# Stepwise substitution of a minibinder against IF-3

The target was translation initiation factor IF-3 from Gammaproteobacteria.

Target sequence: MFTTHNNLRQQRQRRRRPPQAPVNKYVKAQTLTVIDDNGEKLGVYSKDDALKIAEEKGLDLLQITFEKEPCVAKILDYGKHKFDQKKKQSAAKKHQKKIEQKEIKMRPNIDTGDINTKLNKIVGFIEKNANVKISVTFRGRELGNTSFGKTLLDSIIKETEDIASVLVEPKFENRTYSALLAPKKVK

Starting minibinder sequence: SEWEEIERMIEEREKIVRKYGKLGRRFRIITRVLFPVFEERGEAEEVYRMLNRMFREFLEKVRAQ

Modelled complex:
Amino acid sequence: MFTTHNNLRQQRQRRRRPPQAPVNKYVKAQTLTVIDDNGEKLGVYSKDDALKIAEEKGLDLLQITFEKEPCVAKILDYGKHKFDQKKKQSAAKKHQKKIEQKEIKMRPNIDTGDINTKLNKIVGFIEKNANVKISVTFRGRELGNTSFGKTLLDSIIKETEDIASVLVEPKFENRTYSALLAPKKVK
Amino acid sequence: SEWEEIERMIEEREKIVRKYGKLGRRFRIITRVLFPVFEERGEAEEVYRMLNRMFREFLEKVRAQ
């Protein structure tokens, strides 16, 4: 088999991107250790003989290794192989997309109405499977008493323990008392 | 004390809201966080008023369903 050298561009663009799949006529090795569609090692064959075996089974020949001959090749349905790989990639993407993080900020002089609103958001975000960072920022004379931040964060952690776990324990840095909560899995 | 009365009110309302699933759980969490925070600040009247507002709003949500 030959191919027009430049229309593939092939070589210019071949700099370690998705290469042409090494299937059937695109298998590069001259000698191959062939593994059949049942996972059994058939032995070492020339490229041409390995291709013939795949054709007789109505399947494809896929080269697995490339470093030294005889290279490993598998006889399989390449369309199904690509489909299965794509399915795995899509599942991994979906898991990645589900992770969200929210931040709720407040001041130590917050009143009951404002804190009620903030607490509703915190619980709501946890119920919607998001991580929540909770921060209380102090300034001026408020720094003389940071117990509000500790009491608030400790209470939130205690009361949400059935729906959330602590990723980052409460700590005071840069005039801010903060913690990070993650939702627990629910059934 | 007035904090003991508020605490009894919270416990009594928790028994009522328990049967409403996630709405009841959220109500419980918020009231239990509010109490120690505002007890430390000594704001009993403000807490009492807020807890009554919260419960009224909870009952309105439950009736709307």

All structures and binding effects described here, however plausible, were computed rather than measured.

## Step 1. R41S+M54T

With R41S+M54T, the binder scored far below the starting design. Its R41, in helix 2, had hydrogen-bonded to the backbone of target I110 and rested against F148, while its M54, in helix 3, had touched target N116. The variant could not be placed reliably on the target. Serine and threonine were probably too short to preserve these contacts, although their effects could not be separated.

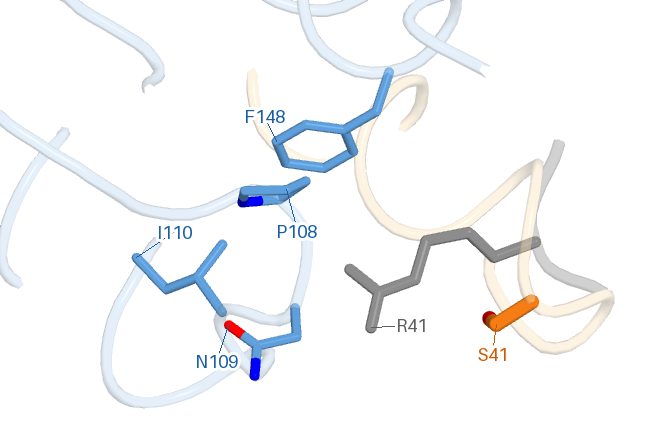
R41S overlaid on the earlier pose, with the old side chain gray, the new one orange and target P108, N109, I110 and F148 blue. Each close-up shows one of several predicted models, with close polar atoms joined by dashes; the discussion ignores those that don't recur across predictions.

## Step 2. L34F+F38N

Predicted binding was greatly reduced by L34F+F38N. In helix 2 of the binder, L34 had only grazed target I115, whereas F38 had lain against target D111, T112 and I115. No dependable complex emerged. A new ring at position 34 may have crowded the interface, and asparagine offered less nonpolar surface at 38, but neither substitution was tested alone.

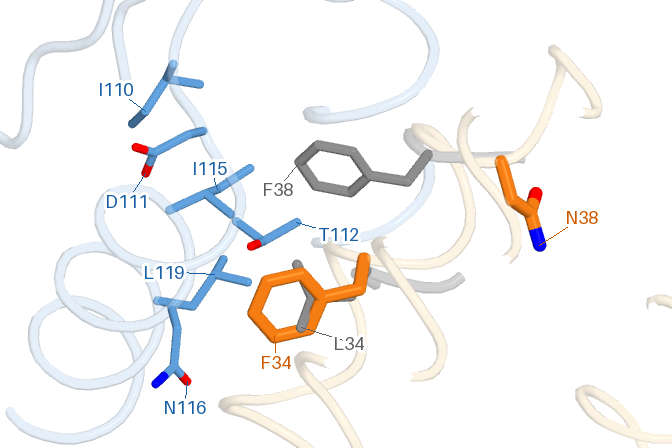
L34F+F38N superimposed on the earlier pose, near target D111, T112, I115 and L119.

## Step 3. E40R+R41S

The pair E40R+R41S was expected to reduce affinity sharply. Binder E40 had hydrogen-bonded to target S147 and T151, and binder R41 to the backbone of target I110. The variant's placement was uncertain. Moving the arginine one position along a helix turns it by about 100 degrees, so R40 was unlikely to stand in for R41, and it also lacked glutamate's ability to accept hydrogen bonds.

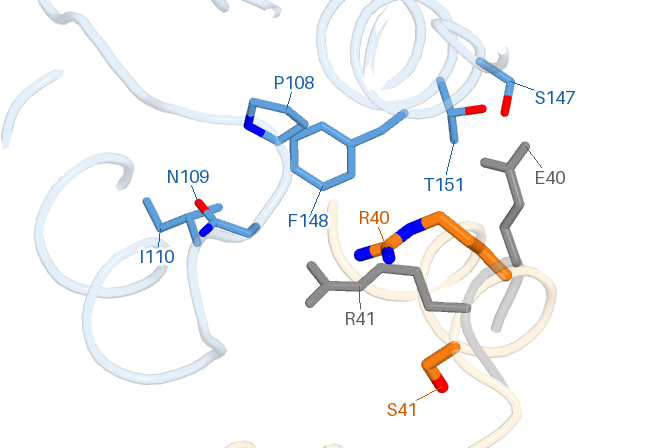
E40R+R41S laid onto the earlier pose, beside target I110, S147, F148 and T151.

## Step 4. V33L+M54L

V33L+M54L scored far below the starting design. Binder V33 had nestled among target L119, S155, I156 and E159, and binder M54 had met target N116. Both substitutions preserved hydrophobic character, yet no convincing binding arrangement was found. One possible reading was that leucine extended too far for the space valine had filled.

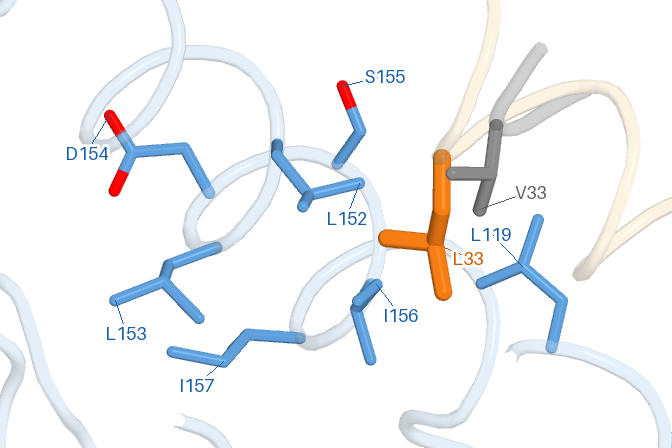
V33L overlaid on the earlier pose, among target L119, L152, S155 and I156.

## Step 5. W3F+M50E

Predicted binding was improved by W3F+M50E. Position 3, in binder helix 1, made no lasting target contact with either side chain. In helix 3, E50 retained methionine's packing against target T112 and N116 and added a hydrogen bond to N116. Elsewhere, binder I29 lost contact with target V123, and binder V37 with target T151.

Glutamate has a reach similar to methionine's and readily accepts a hydrogen bond from an amide, making M50E the likelier, though unproven, source of the gain. Both substitutions were carried forward in the working design.

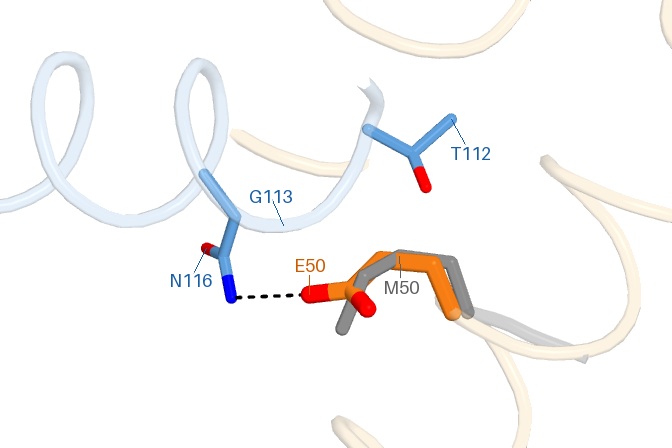
M50E beside target T112, G113 and N116.

## Step 6. L34R+E40V+R41S

Adding L34R+E40V+R41S reduced predicted binding severely. Binder L34 had packed against target I115 and L119, while binder E40 and R41 had hydrogen-bonded to target S147, T151 and the I110 backbone. The new complex was too uncertain to interpret. The substitutions presumably put a charge against a hydrophobic patch while stripping polar contacts farther along the helix.

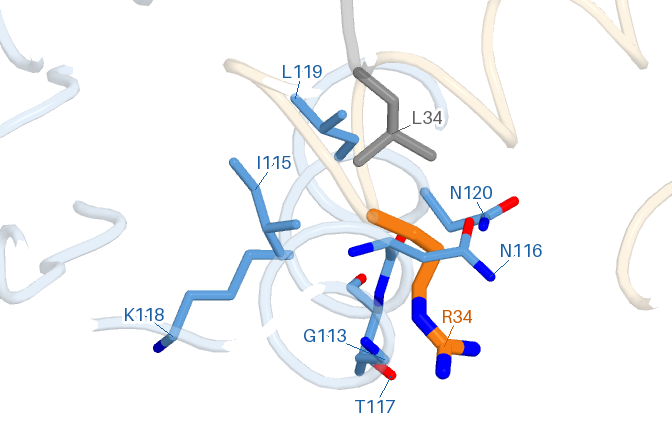
L34R superimposed on the earlier pose, near target I115, N116 and L119.

## Step 7. V33I+V47L

The V33I+V47L variant scored below the working design. Binder I33 touched the same target residues as valine had: L119, S155, I156 and E159. Binder position 47 lost its faint contact with target T112. Meanwhile, binder R41 gained a hydrogen bond to the target P108 backbone, and binder F38 parted from target D111. Isoleucine's extra carbon found no new partner and may have nudged the helix, but the contacts did not clearly explain the decline.

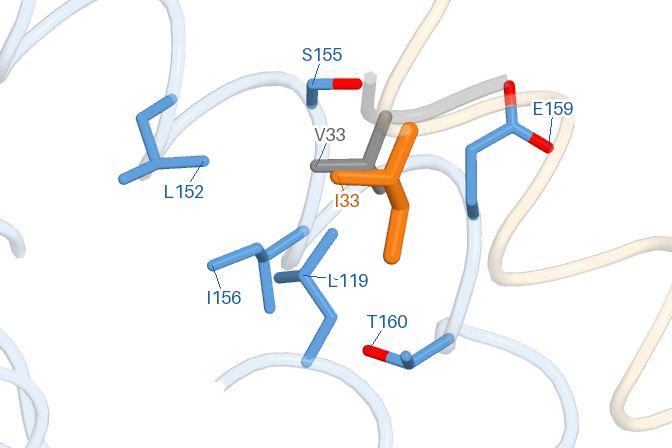
V33I among target L119, S155, I156 and E159.

## Step 8. R25D+I29P+L34G

A large reduction in affinity was expected from R25D+I29P+L34G. Binder R25 had formed a salt bridge with target E127 and touched I163. Binder I29 had leaned on target E159, and binder L34 on target I115 and L119. No reliable placement remained, and each substitution offered a plausible cause: aspartate could repel E127, proline could disrupt the helix, and glycine removed a packing side chain while loosening the backbone.

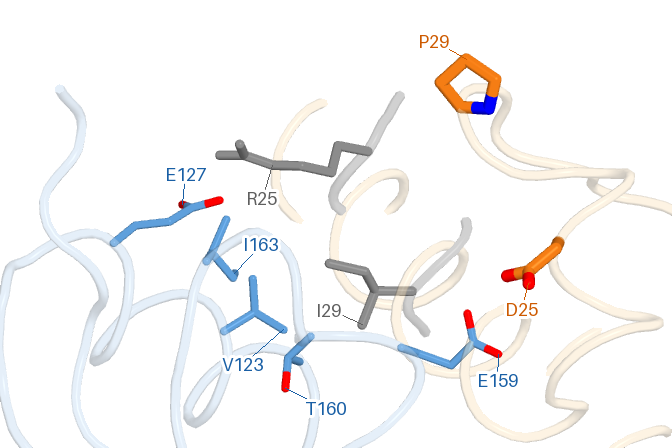
R25D+I29P laid onto the earlier pose, near target V123, E127, E159 and I163.

## Step 9. I30F+L34F

With I30F+L34F, the variant scored far below the working design. Binder I30 had sat against target L119 and N120, and binder L34 against target I115 and L119. The variant had no well-defined position on the target. Two rigid rings, one helical turn apart, may have been too bulky to let the binder and target helices lie together.

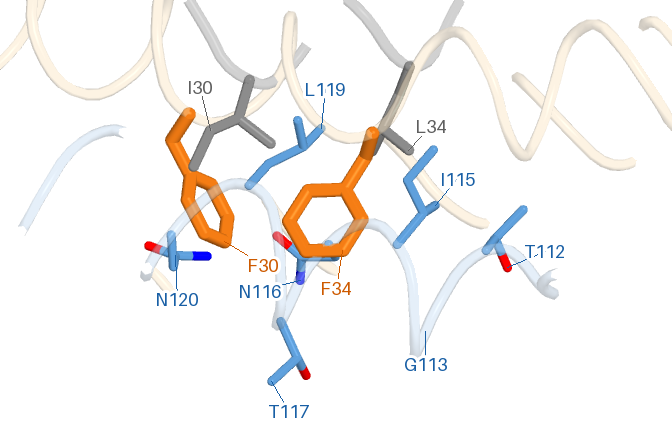
I30F+L34F overlaid on the earlier pose, facing target I115, N116, L119 and N120.

## Step 10. R26I+E50S+R53Q

R26I+E50S+R53Q greatly reduced predicted binding. Binder R26 had paired its charge with target E127 and packed against V123. In helix 3, binder E50 had touched target T112 and hydrogen-bonded to N116, which binder R53 only brushed. Although the new contacts could not be established, isoleucine could form no salt bridge, and serine probably fell short of N116.

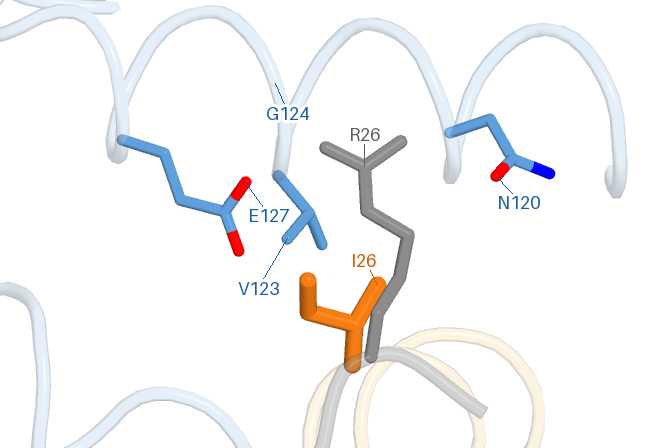
R26I superimposed on the earlier pose, beside target N120, V123, G124 and E127.

## Step 11. F27H+T31S+F38S

The combination F27H+T31S+F38S was expected to reduce affinity greatly. Of these helix 2 residues, only F38 had made steady contact with the target, at D111, T112 and I115. No trustworthy complex was obtained. Losing the ring was the most visible change at the interface, but F27H and T31S could instead have disturbed the binder's own packing.

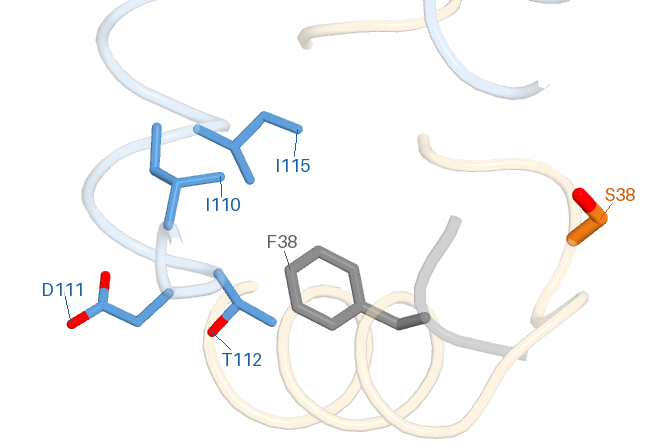
F38S laid onto the earlier pose, near target I110, D111, T112 and I115.

## Step 12. P36A+F38S+R49E

P36A+F38S+R49E scored above the working design. Binder P36 had merely skimmed target T151 and S155, whereas A36 made a backbone hydrogen bond with target K68. Binder S38 kept only a trace of contact with target T112, and position 49 had no steady target partner before or after.

Packing also shifted along helix 2. Binder I29, I30 and L34 gained contacts with target V123, N116 and T112, respectively, while binder L34 left target L119 and binder V37 left target F148. Removing a proline may have let the helix settle differently, although P36A was not isolated. F38 was evidently dispensable in this setting, which cast suspicion on the other substitutions in step 11. P36A, F38S and R49E all joined the working design.

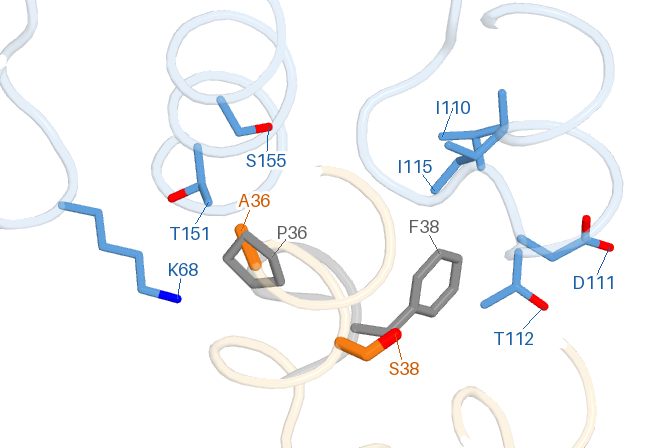
P36A+F38S with target K68, T112, I115, T151 and S155.

## Step 13. I29V+L34I+R41Y

Predicted binding was reduced by I29V+L34I+R41Y. Binder V29 and I34 kept their predecessors' target partners. Binder R41 had hydrogen-bonded to the backbone of target P108 and I110 and packed against N109 and F148. Tyrosine instead bonded to target S147 and lay against S147, F148 and T151, while binder E40 lost its hold on S147. New packing elsewhere, including binder V37 against target F148, apparently did not compensate. Arginine's long reach and hydrogen bond donors seemed better suited to the target loop.

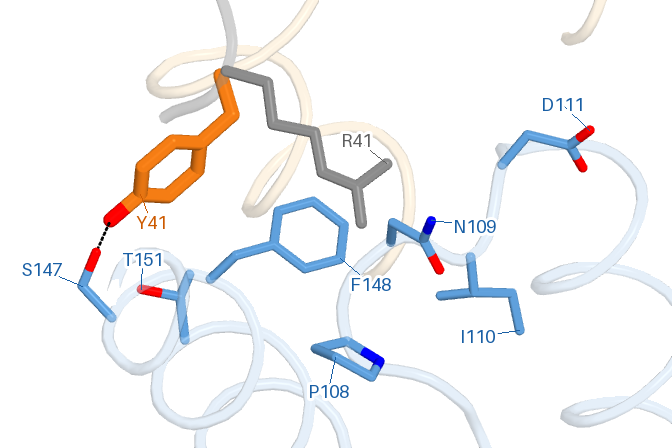
R41Y among target P108, I110, S147, F148 and T151.

## Step 14. K15R+K61E

K15R+K61E left predicted binding essentially unchanged. Neither binder position, 15 in helix 1 or 61 in helix 3, engaged the target steadily before or after, which probably explained why even a charge reversal was tolerated. The pair was not carried forward.

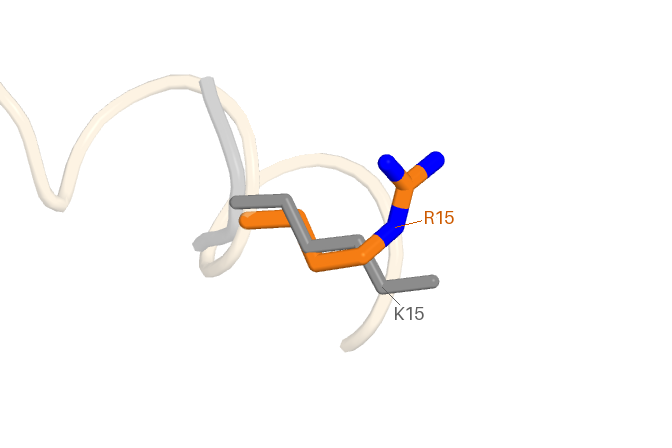
K15R, with no target residue close enough to be drawn.

## Step 15. I30V+R41Y+E50Y

The I30V+R41Y+E50Y variant scored far below the working design. Binder I30 had packed against target N116, L119 and N120, binder R41 had held the target loop at P108 and I110, and binder E50 had hydrogen-bonded to target N116. The variant could not be positioned with confidence. Because R41Y had accompanied a smaller decline in step 13, trimming I30 or placing a bulky ring at 50 probably added to the damage.

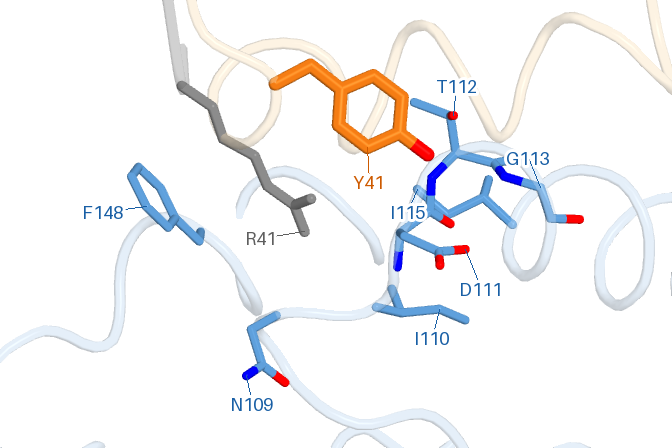
R41Y overlaid on the earlier pose, near target N109, I110, D111 and F148.

## Step 16. E4D+K15R

With E4D+K15R, the binder scored about level with the working design. Both substitutions conserved charge in helix 1, and neither the old nor the new side chains had a persistent target contact. The working design was kept as it stood.

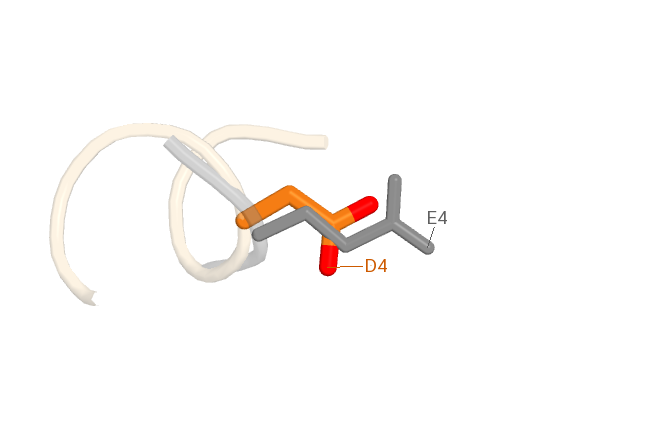
E4D, with no target residue near enough to appear.

## Step 17. R26K+V33L+R41L

R26K+V33L+R41L was expected to reduce affinity by a wide margin. Binder R26 had combined a hydrogen bond to target N120 with packing against V123 and a salt bridge to E127. Binder V33 had fitted beside target L119 and I156, and binder R41 had bonded to the target loop. No credible complex was found. Lysine kept the charge but perhaps not the bonding geometry, while leucine may have crowded position 33 and could donate no side-chain hydrogen bonds at 41.

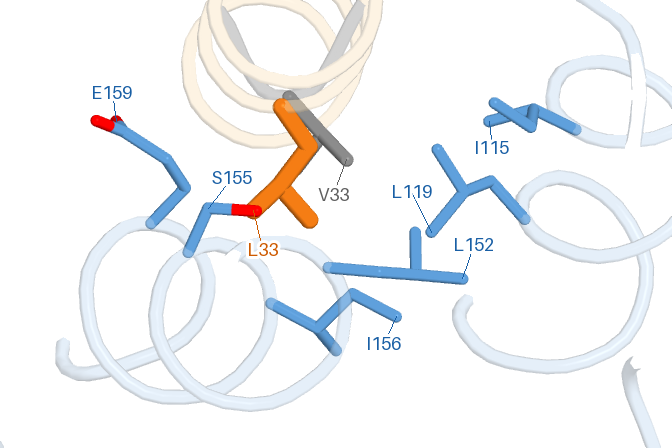
V33L superimposed on the earlier pose, among target L119, S155, I156 and E159.

## The final design

The best design came from step 12. It carried W3F+P36A+F38S+R49E+M50E, scored far above the starting design and had a confidently predicted interface.

Final sequence: SEFEEIERMIEEREKIVRKYGKLGRRFRIITRVLFAVSEERGEAEEVYEELNRMFREFLEKVRAQ

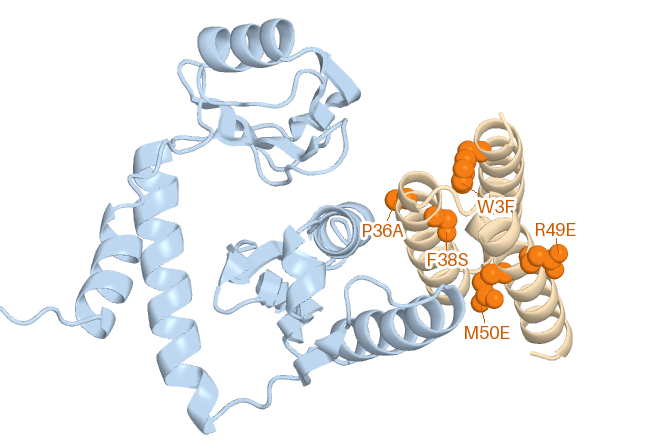
The final complex, with the target pale blue, the binder pale orange and side chains differing from the start as orange spheres.

## What the predictions favored

The predictions favored a binder helix with modest aliphatic side chains at its center. I29, I30, V33, L34 and V37 covered the target surface around I115, L119, V123, L152 and I156. Charged residues flanked this strip. At one end, binder R25 and R26 paired with target E127, and binder R28 with target E159 and D162. At the other, binder E39 paired with target K68, binder E40 hydrogen-bonded to target S147 and T151, and binder R41 reached the backbone of target P108 and I110. From helix 3, binder E50 and M54 met target N116.

Predicted gains accompanied glutamate at binder position 50, and alanine at 36 together with serine at 38. The disfavored variants included those that enlarged V33, put aromatic rings at 30 or 34, introduced charge, proline or glycine into the aliphatic strip, or replaced R25, R26, E40 or R41. Since substitutions always came in groups, these preferences remained inferences, but they pointed toward a compact hydrophobic face held at both ends by long, charged side chains.